A nanobody against a tetratricopeptide repeat protein

A tyrosine stands out from one helix of the target, its broad aromatic ring surrounded by valines, an alanine and a glutamine. It belongs to a largely helical site on a tetratricopeptide repeat protein from Glaesserella parasuis, and the binder is a nanobody of 117 residues. All structures and outcomes here are computational predictions, and real binding may differ.

The target sequence, possibly one domain of the protein, is: QDYHQAVKWYQKAAEQGRAEAQYNLGLMYDNGQGVNQDYHQAAKWYQKAAEQGHAKAQVNLGVMYDKGQGVNQDYHQAVKWYQKAAEQG

The starting nanobody is: QVQLVESGGGLVQSGDSLRLSCTASGRISSIPGMGWYRQAPGKRRELVADILSHGYTNYADSVKGRFTISRDNTKDTVYLQMNSLKPEDTAVYYCNAINSNGGAAYWGKGTQVTVSS

Backbone model:
Amino acid sequence: QDYHQAVKWYQKAAEQGRAEAQYNLGLMYDNGQGVNQDYHQAAKWYQKAAEQGHAKAQVNLGVMYDKGQGVNQDYHQAVKWYQKAAEQG
Amino acid sequence: QVQLVESGGGLVQSGDSLRLSCTASGRISSIPGMGWYRQAPGKRRELVADILSHGYTNYADSVKGRFTISRDNTKDTVYLQMNSLKPEDTAVYYCNAINSNGGAAYWGKGTQVTVSS
Repeated sequence: QDYHQAVKWYQKAAEQGRAEAQYNLGLMYDNGQGVNQDYHQAAKWYQKAAEQGHAKAQVNLGVMYDKGQGVNQDYHQAVKWYQKAAEQG
Repeated sequence: QVQLVESGGGLVQSGDSLRLSCTASGRISSIPGMGWYRQAPGKRRELVADILSHGYTNYADSVKGRFTISRDNTKDTVYLQMNSLKPEDTAVYYCNAINSNGGAAYWGKGTQVTVSS
């Protein structure tokens, strides 16, 4: 139940373009917390946060491409996103 | 939690070779990607080479043909063979490992490579 309320808050902020909310909403879909697990939705939200430079979202998006979760497997995309995250740290 | 320990750095002359090692505290077969980055004084950290758990490799243009990344799962170690070293390769070299659970990647403390002309 706490997760259902968290999803509602993150959804609103994510739709407003807040990168941290997009990352957290991606995590909730990734883990099935407050929503049914949905890798396609997770990848979609991670992508939005990753495009804004969110390093953890870039790592998670890279892993999704590496494993083919919610996106077609693509090792080139995986290393691209891993590299973007690493260059920030 | 994965700890990474680099070794093999040192002072060499232009044209020499060095081999860097990065040993992980856990099984590298379960880590989706590992790689080497370097940072020269006054510059931002840049990719040198990546290797994925299934063997896909990726190299920076500046090192293609001179450097080779490889892995030995039995020793939980990733290597960077650096041939035909140039003064511009001088940097601290950092080992990197992707956190398969998401979040921040793991980094070693770095090993210094210095190439004199």

Residues are numbered sequentially along each chain, without an antibody numbering scheme. The tyrosine is the target's Tyr82, and at the start it meets the binder's Leu52 in CDR2 and Ile98 in CDR3. CDR2 also covers the target's Tyr75 and Val79, while the framework reaches its Gln83, Ala86 and Gly89. Each design mutates the binder and is compared with the best so far, called the working design.

Binding after Ile31→Phe is predicted to be about the same. Neither side chain at this CDR1 position keeps a steady hold on the target, so the aromatic ring seems to have nothing to work with. Ile31 stays.

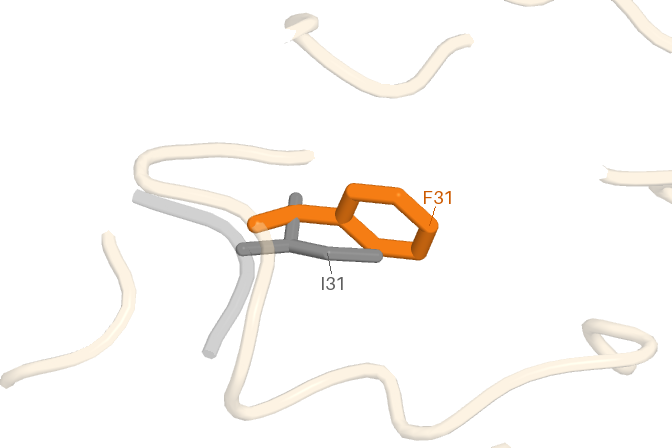
Ile31→Phe, with no target residue near enough to draw; close-ups show the old side chain in gray, the new in orange and target residues in blue. Only one of the repeated predictions is pictured each time, with dashes for its possible hydrogen bonds; only those that persist from model to model count as bonds in the text.

For Asn58→His in CDR2, predicted binding is essentially unchanged. Histidine lies against the target's Val79, as asparagine does. Elsewhere, the binder's Ile98 gains the target's Val59, but its Arg45 loses a hydrogen bond to the target's Gly89 backbone and its His54 leaves the target's Tyr75. These shifts may cancel, and Asn58 is kept.

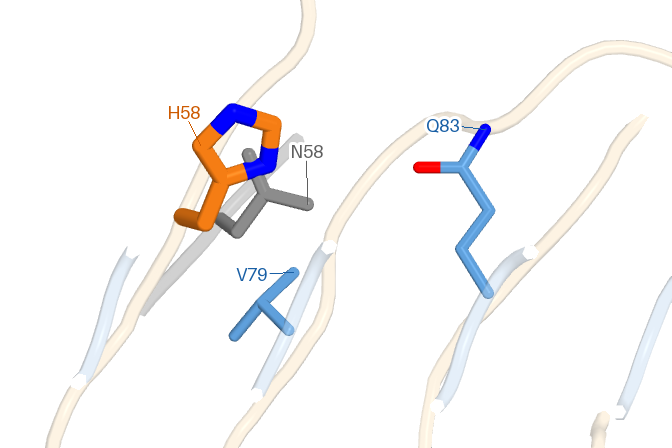
Asn58→His beside the target's Val79 and Gln83.

Once His54→Ser and Gly103→Ala are introduced, the interaction is expected to strengthen. In CDR2, the smaller serine still touches the target's Tyr75. In CDR3, alanine gives up glycine's backbone hydrogen bond to the target's Asn60 and finds no steady partner. However, the binder's Pro32, Ile98 and Ala104 now meet the target's Val63, Val59 and Ala55, respectively. This nonpolar contact may outweigh the lost bond, although neither mutation can be credited alone. Both enter the working design.

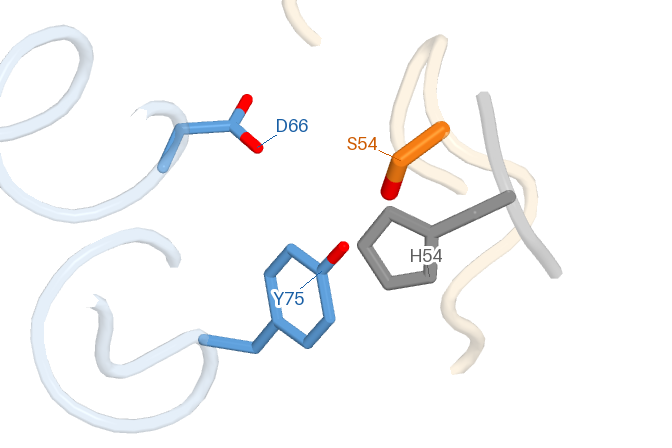
His54→Ser with the target's Asp66 and Tyr75.

Binding after Tyr56→Val is predicted to be far weaker. The CDR2 tyrosine spans the target's Tyr75 and Val79, whereas the valine variant cannot be placed reliably on the target. A short, branched side chain probably cannot cover the same surface. Tyr56 is retained.

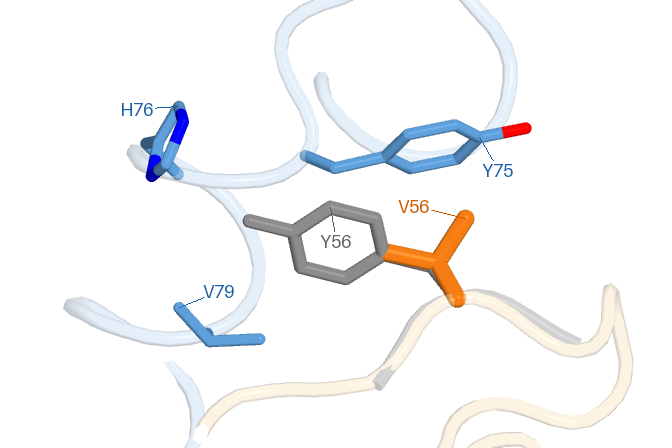
Tyr56→Val laid onto the earlier design's pose, with the target's Tyr75, His76 and Val79.

With Asn96→Gln and Ser100→Leu in CDR3, predicted binding deteriorates. Asparagine only grazes the target's Ala86, and serine its Val59, Asn60 and Val63; glutamine now rests against Ala86 and leucine against Val63. The binder's Ala103 gains the target's Lys56, while its Ala104 loses the target's Ala55. The closer contacts do not explain the decline, which cannot be assigned to either mutation. Both are discarded.

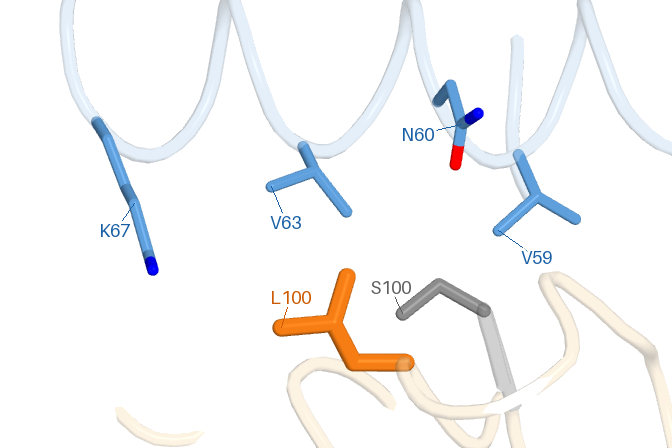
Ser100→Leu among the target's Val59, Asn60, Val63 and Lys67.

Once Asn96→Arg is introduced, the modelled interaction weakens sharply. Asparagine sits at the edge of the target's Ala86, and arginine leaves the complex without a dependable arrangement. A long, charged side chain may be hard to accommodate beside this small nonpolar residue. Asn96 stays.

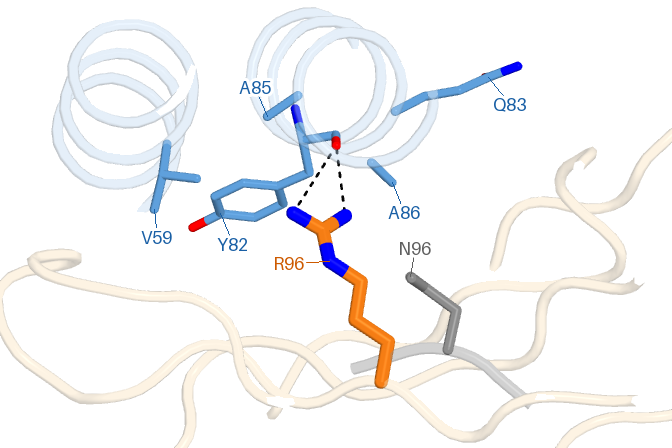
Asn96→Arg near the target's Val59, Tyr82, Gln83, Ala85 and Ala86.

Binding after Tyr56→Met is expected to be much weaker. The ring's contacts with the target's Tyr75 and Val79 again give way to an uncertain placement. Methionine is hydrophobic and longer than valine, so the two results suggest a need for tyrosine's broad, rigid shape. The tyrosine is kept.

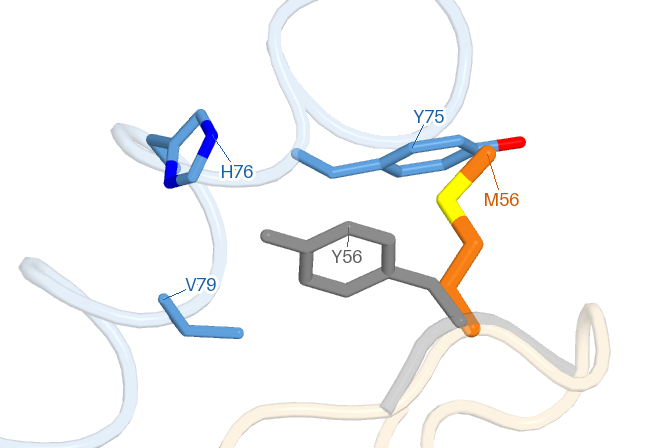
Tyr56→Met laid onto the earlier design's pose, with the target's Tyr75, His76 and Val79.

For Gly102→Thr in CDR3, predicted binding improves greatly. Threonine, like glycine, merely brushes the target's Lys56, but the neighboring binder residue Ala103 settles against the target's Lys56 and Val59. The binder's Pro32, Ala104 and Trp107 lose contact with the target's Val63, Ala55 and Gly89, respectively. The benefit is probably indirect: a side chain branched at its beta carbon restricts the backbone far more than glycine does and may hold the loop in a useful shape. Thr102 joins the working design.

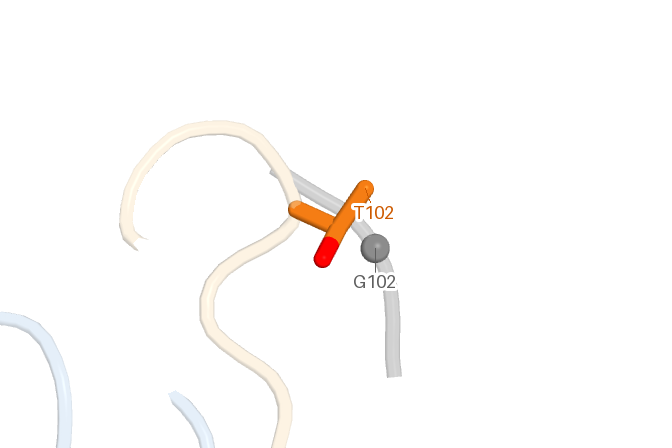
Gly102→Thr, with no target residue near enough to draw.

Once Ser54→Asn is introduced, the interaction is predicted to weaken greatly. Asparagine keeps serine's contact with the target's Tyr75 and even adds a hydrogen bond to it, so the contacts alone do not account for the result. The larger amide may fit less easily, or cost more to strip of water than the bond returns. Ser54 remains.

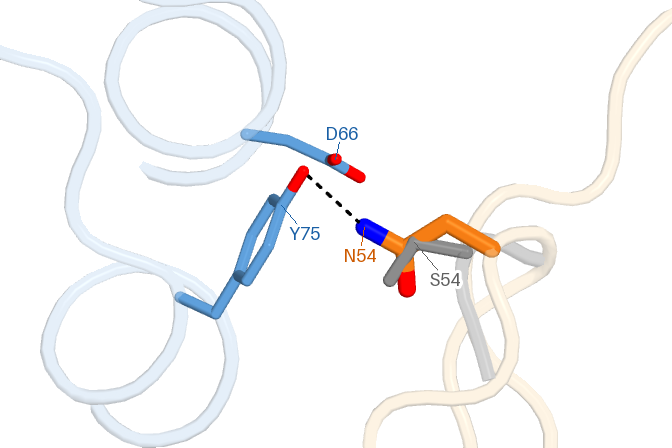
Ser54→Asn with the target's Asp66 and Tyr75.

Binding after Ile98→Trp is computed to be far weaker. Isoleucine bridges the target's Val59 and Tyr82, but tryptophan yields no convincing complex. Its double ring is probably too bulky for that space, and Ile98 is kept.

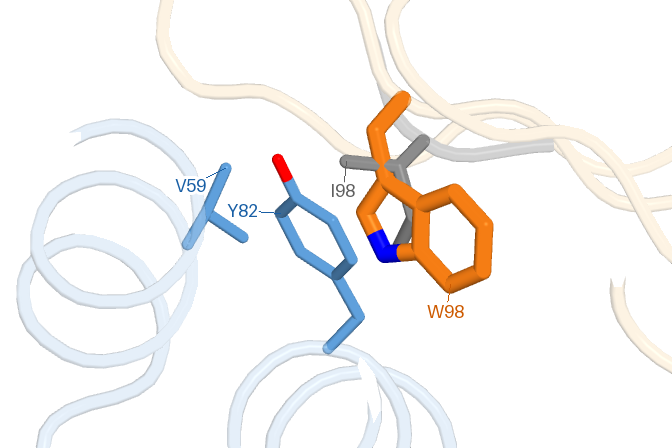
Ile98→Trp beside the target's Val59 and Tyr82.

With Pro32→Arg and Leu52→Val, predicted binding deteriorates severely. The CDR1 proline lies against the target's Tyr82, and the CDR2 leucine touches its Tyr75, Val79 and Tyr82. After the change, the nanobody's position is uncertain. Adding a flexible, charged side chain or shortening the leucine could each disturb this nonpolar cluster, and their effects cannot be separated. Neither is adopted.

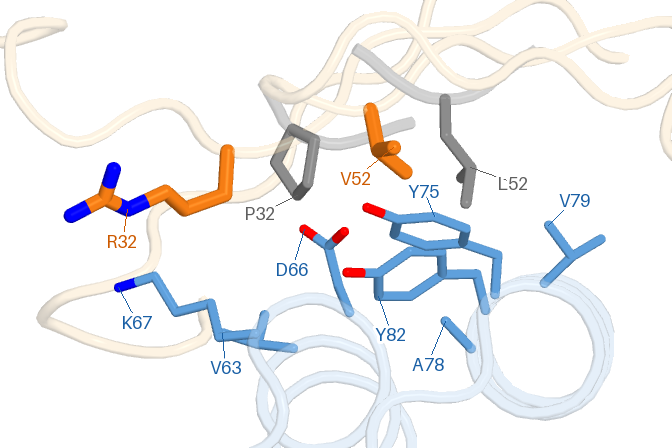
Leu52→Val and Pro32→Arg among the target's Val63, Asp66, Lys67, Tyr75, Ala78, Val79 and Tyr82.

Once Ile98→Met is introduced, the modelled interaction weakens markedly. Methionine keeps the target's Tyr82 but trades its Val59 for its Ala86. Around that alanine, the binder's Tyr37 gains contact and its Ala105 loses it. Taken with tryptophan, this suggests that isoleucine's compact, branched shape matters beyond its hydrophobicity. Ile98 stays.

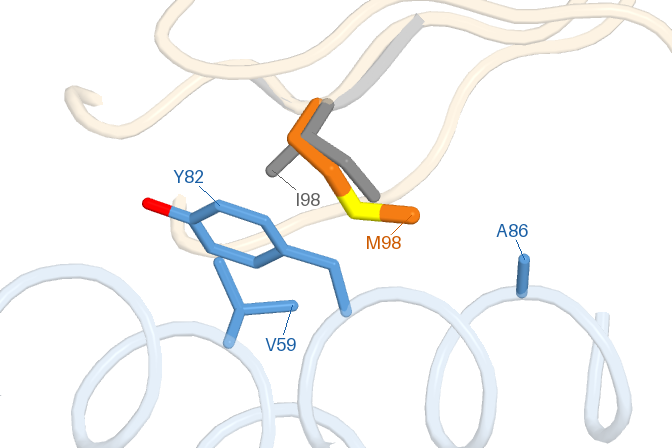
Ile98→Met with the target's Val59, Tyr82 and Ala86.

Binding after Pro32→Leu and Asp50→Glu is predicted to be much weaker. Beforehand, proline meets the target's Tyr82 and the CDR2 aspartate skims its Val79; afterward, no trustworthy arrangement emerges. Losing proline's rigidity or lengthening the acidic side chain could be responsible. Both mutations are dropped.

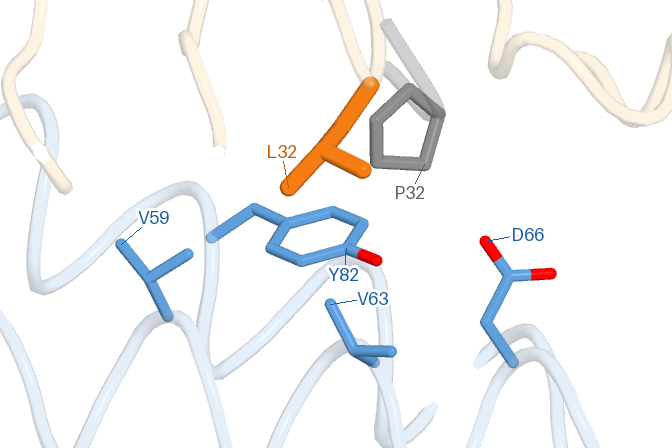
Pro32→Leu near the target's Val59, Val63, Asp66 and Tyr82.

For Gly33→Tyr in CDR1, predicted binding improves. Glycine has no lasting contact, whereas the new ring lies against the target's Tyr82 and Gln83, and the binder's Leu47 loses its own contact with Gln83. Tyrosine appears to fill vacant space with a surface well suited to an aromatic neighbor and a flat amide. Tyr33 enters the working design.

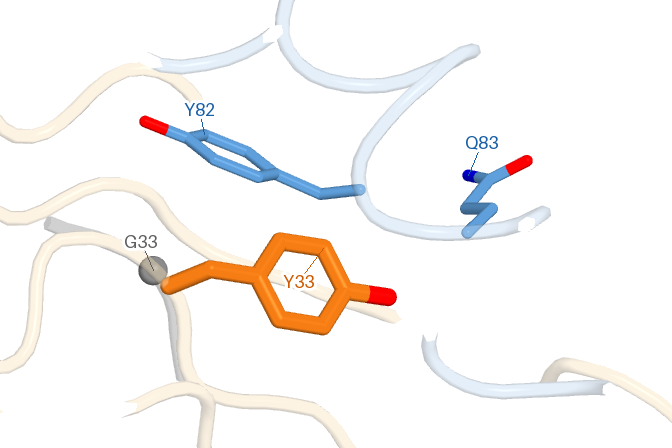
Gly33→Tyr beside the target's Tyr82 and Gln83.

Once Ala104→Leu is introduced, the interaction is expected to persist with little change. The CDR3 alanine just reaches the target's Val59, while leucine leans on its Lys56. Contact with a flexible lysine may be worth little, and Ala104 is retained.

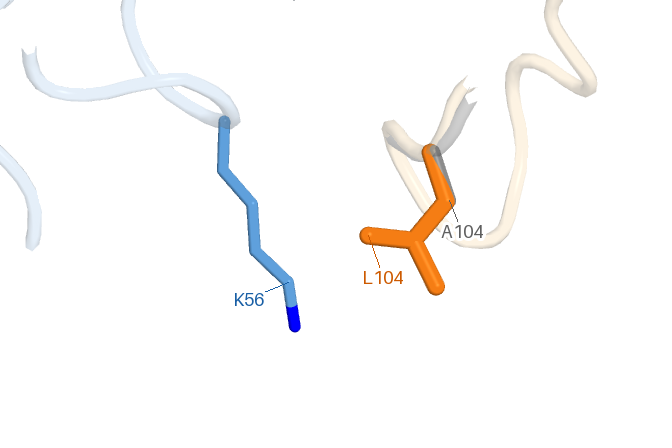
Ala104→Leu with the target's Lys56.

Binding after Ser54→Ala is predicted to be about the same. Both residues touch the target's Tyr75, so the hydroxyl seems dispensable. Given the asparagine result, small size is probably what suits this position. Ser54 stays.

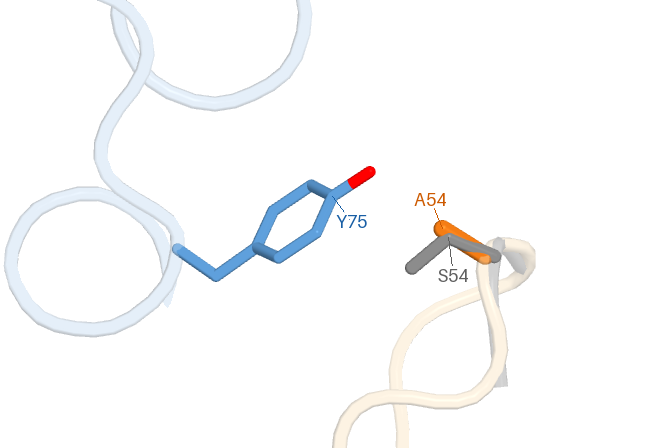
Ser54→Ala beside the target's Tyr75.

With Pro32→Glu and Ser54→Leu, predicted binding deteriorates steeply. Glutamate keeps proline's contact with the target's Tyr82 but also presses against its Asp66, bringing negative charges together. Leucine, though larger than serine, scarcely meets the target's Tyr75, and the binder's Ala105 loses the target's Ala86. Charge repulsion and a poor fit in CDR2 could both contribute. Neither mutation is kept.

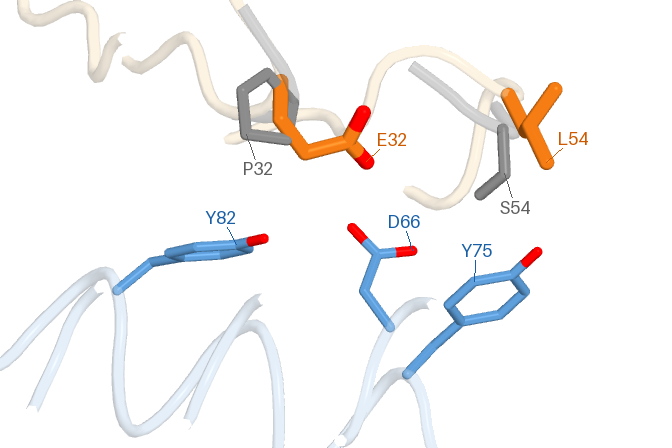
Pro32→Glu and Ser54→Leu with the target's Asp66, Tyr75 and Tyr82.

Once Thr102→Ile is introduced, the modelled interaction remains much as before. Both side chains only brush the target's Lys56, although the binder's Ala105 loses the target's Ala86. Isoleucine shares threonine's branching but lacks its hydroxyl, supporting the idea that this position acts through loop shape. Thr102 is retained.

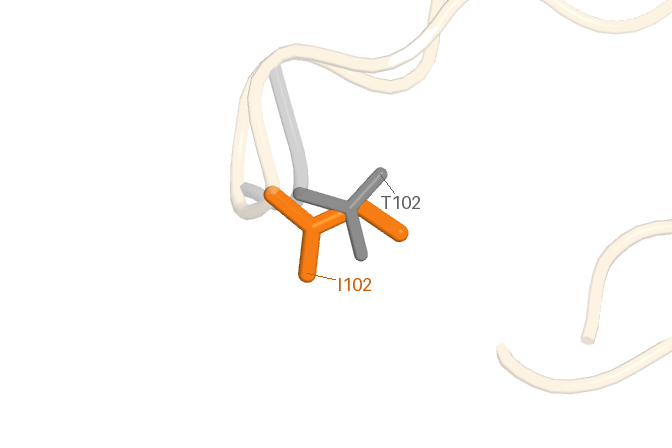
Thr102→Ile, with no target residue near enough to draw.

The best design overall carries Gly33→Tyr, His54→Ser, Gly102→Thr and Gly103→Ala. It is predicted to bind far more strongly than the starting nanobody, and its interface is modelled with confidence.

Its sequence is: QVQLVESGGGLVQSGDSLRLSCTASGRISSIPYMGWYRQAPGKRRELVADILSSGYTNYADSVKGRFTISRDNTKDTVYLQMNSLKPEDTAVYYCNAINSNTAAAYWGKGTQVTVSS

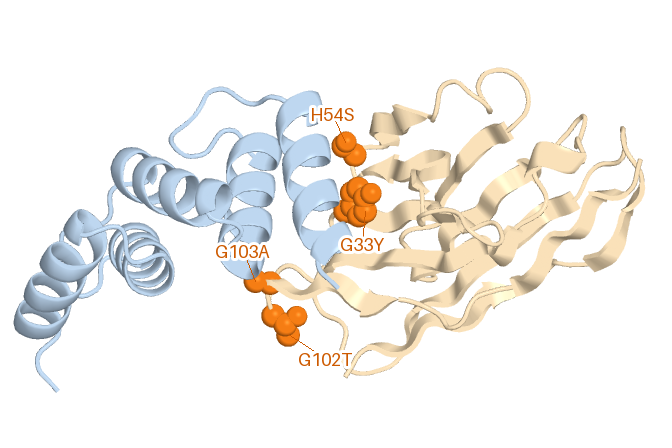
The whole final complex, with the target in pale blue, the binder in pale orange and side chains that differ from the start as orange spheres.

The predictions favor a binder that surrounds the target's Tyr82 with closely fitted nonpolar and aromatic side chains: here Pro32, Tyr33, Leu52 and Ile98, whose branched shape also reaches the target's Val59. They favor an aromatic ring at binder position 56, over the target's Tyr75, His76 and Val79, and a small serine or alanine at binder position 54. In CDR3, threonine or isoleucine suits position 102, apparently helping Ala103 meet the target's Lys56 and Val59. The binder's Asp50 adds a hydrogen bond to the target's Gln83, and its Ala105 and Trp107 cover the target's Ala86.

The predictions disfavor valine or methionine at binder position 56, tryptophan or methionine at 98, arginine at 96 and asparagine at 54. Replacing the binder's Pro32 also looks risky, particularly with an acidic residue near the target's Asp66, although it is only ever changed alongside another mutation. On this surface, matching shape appears to count for more than simply adding bulk or a hydrogen bond.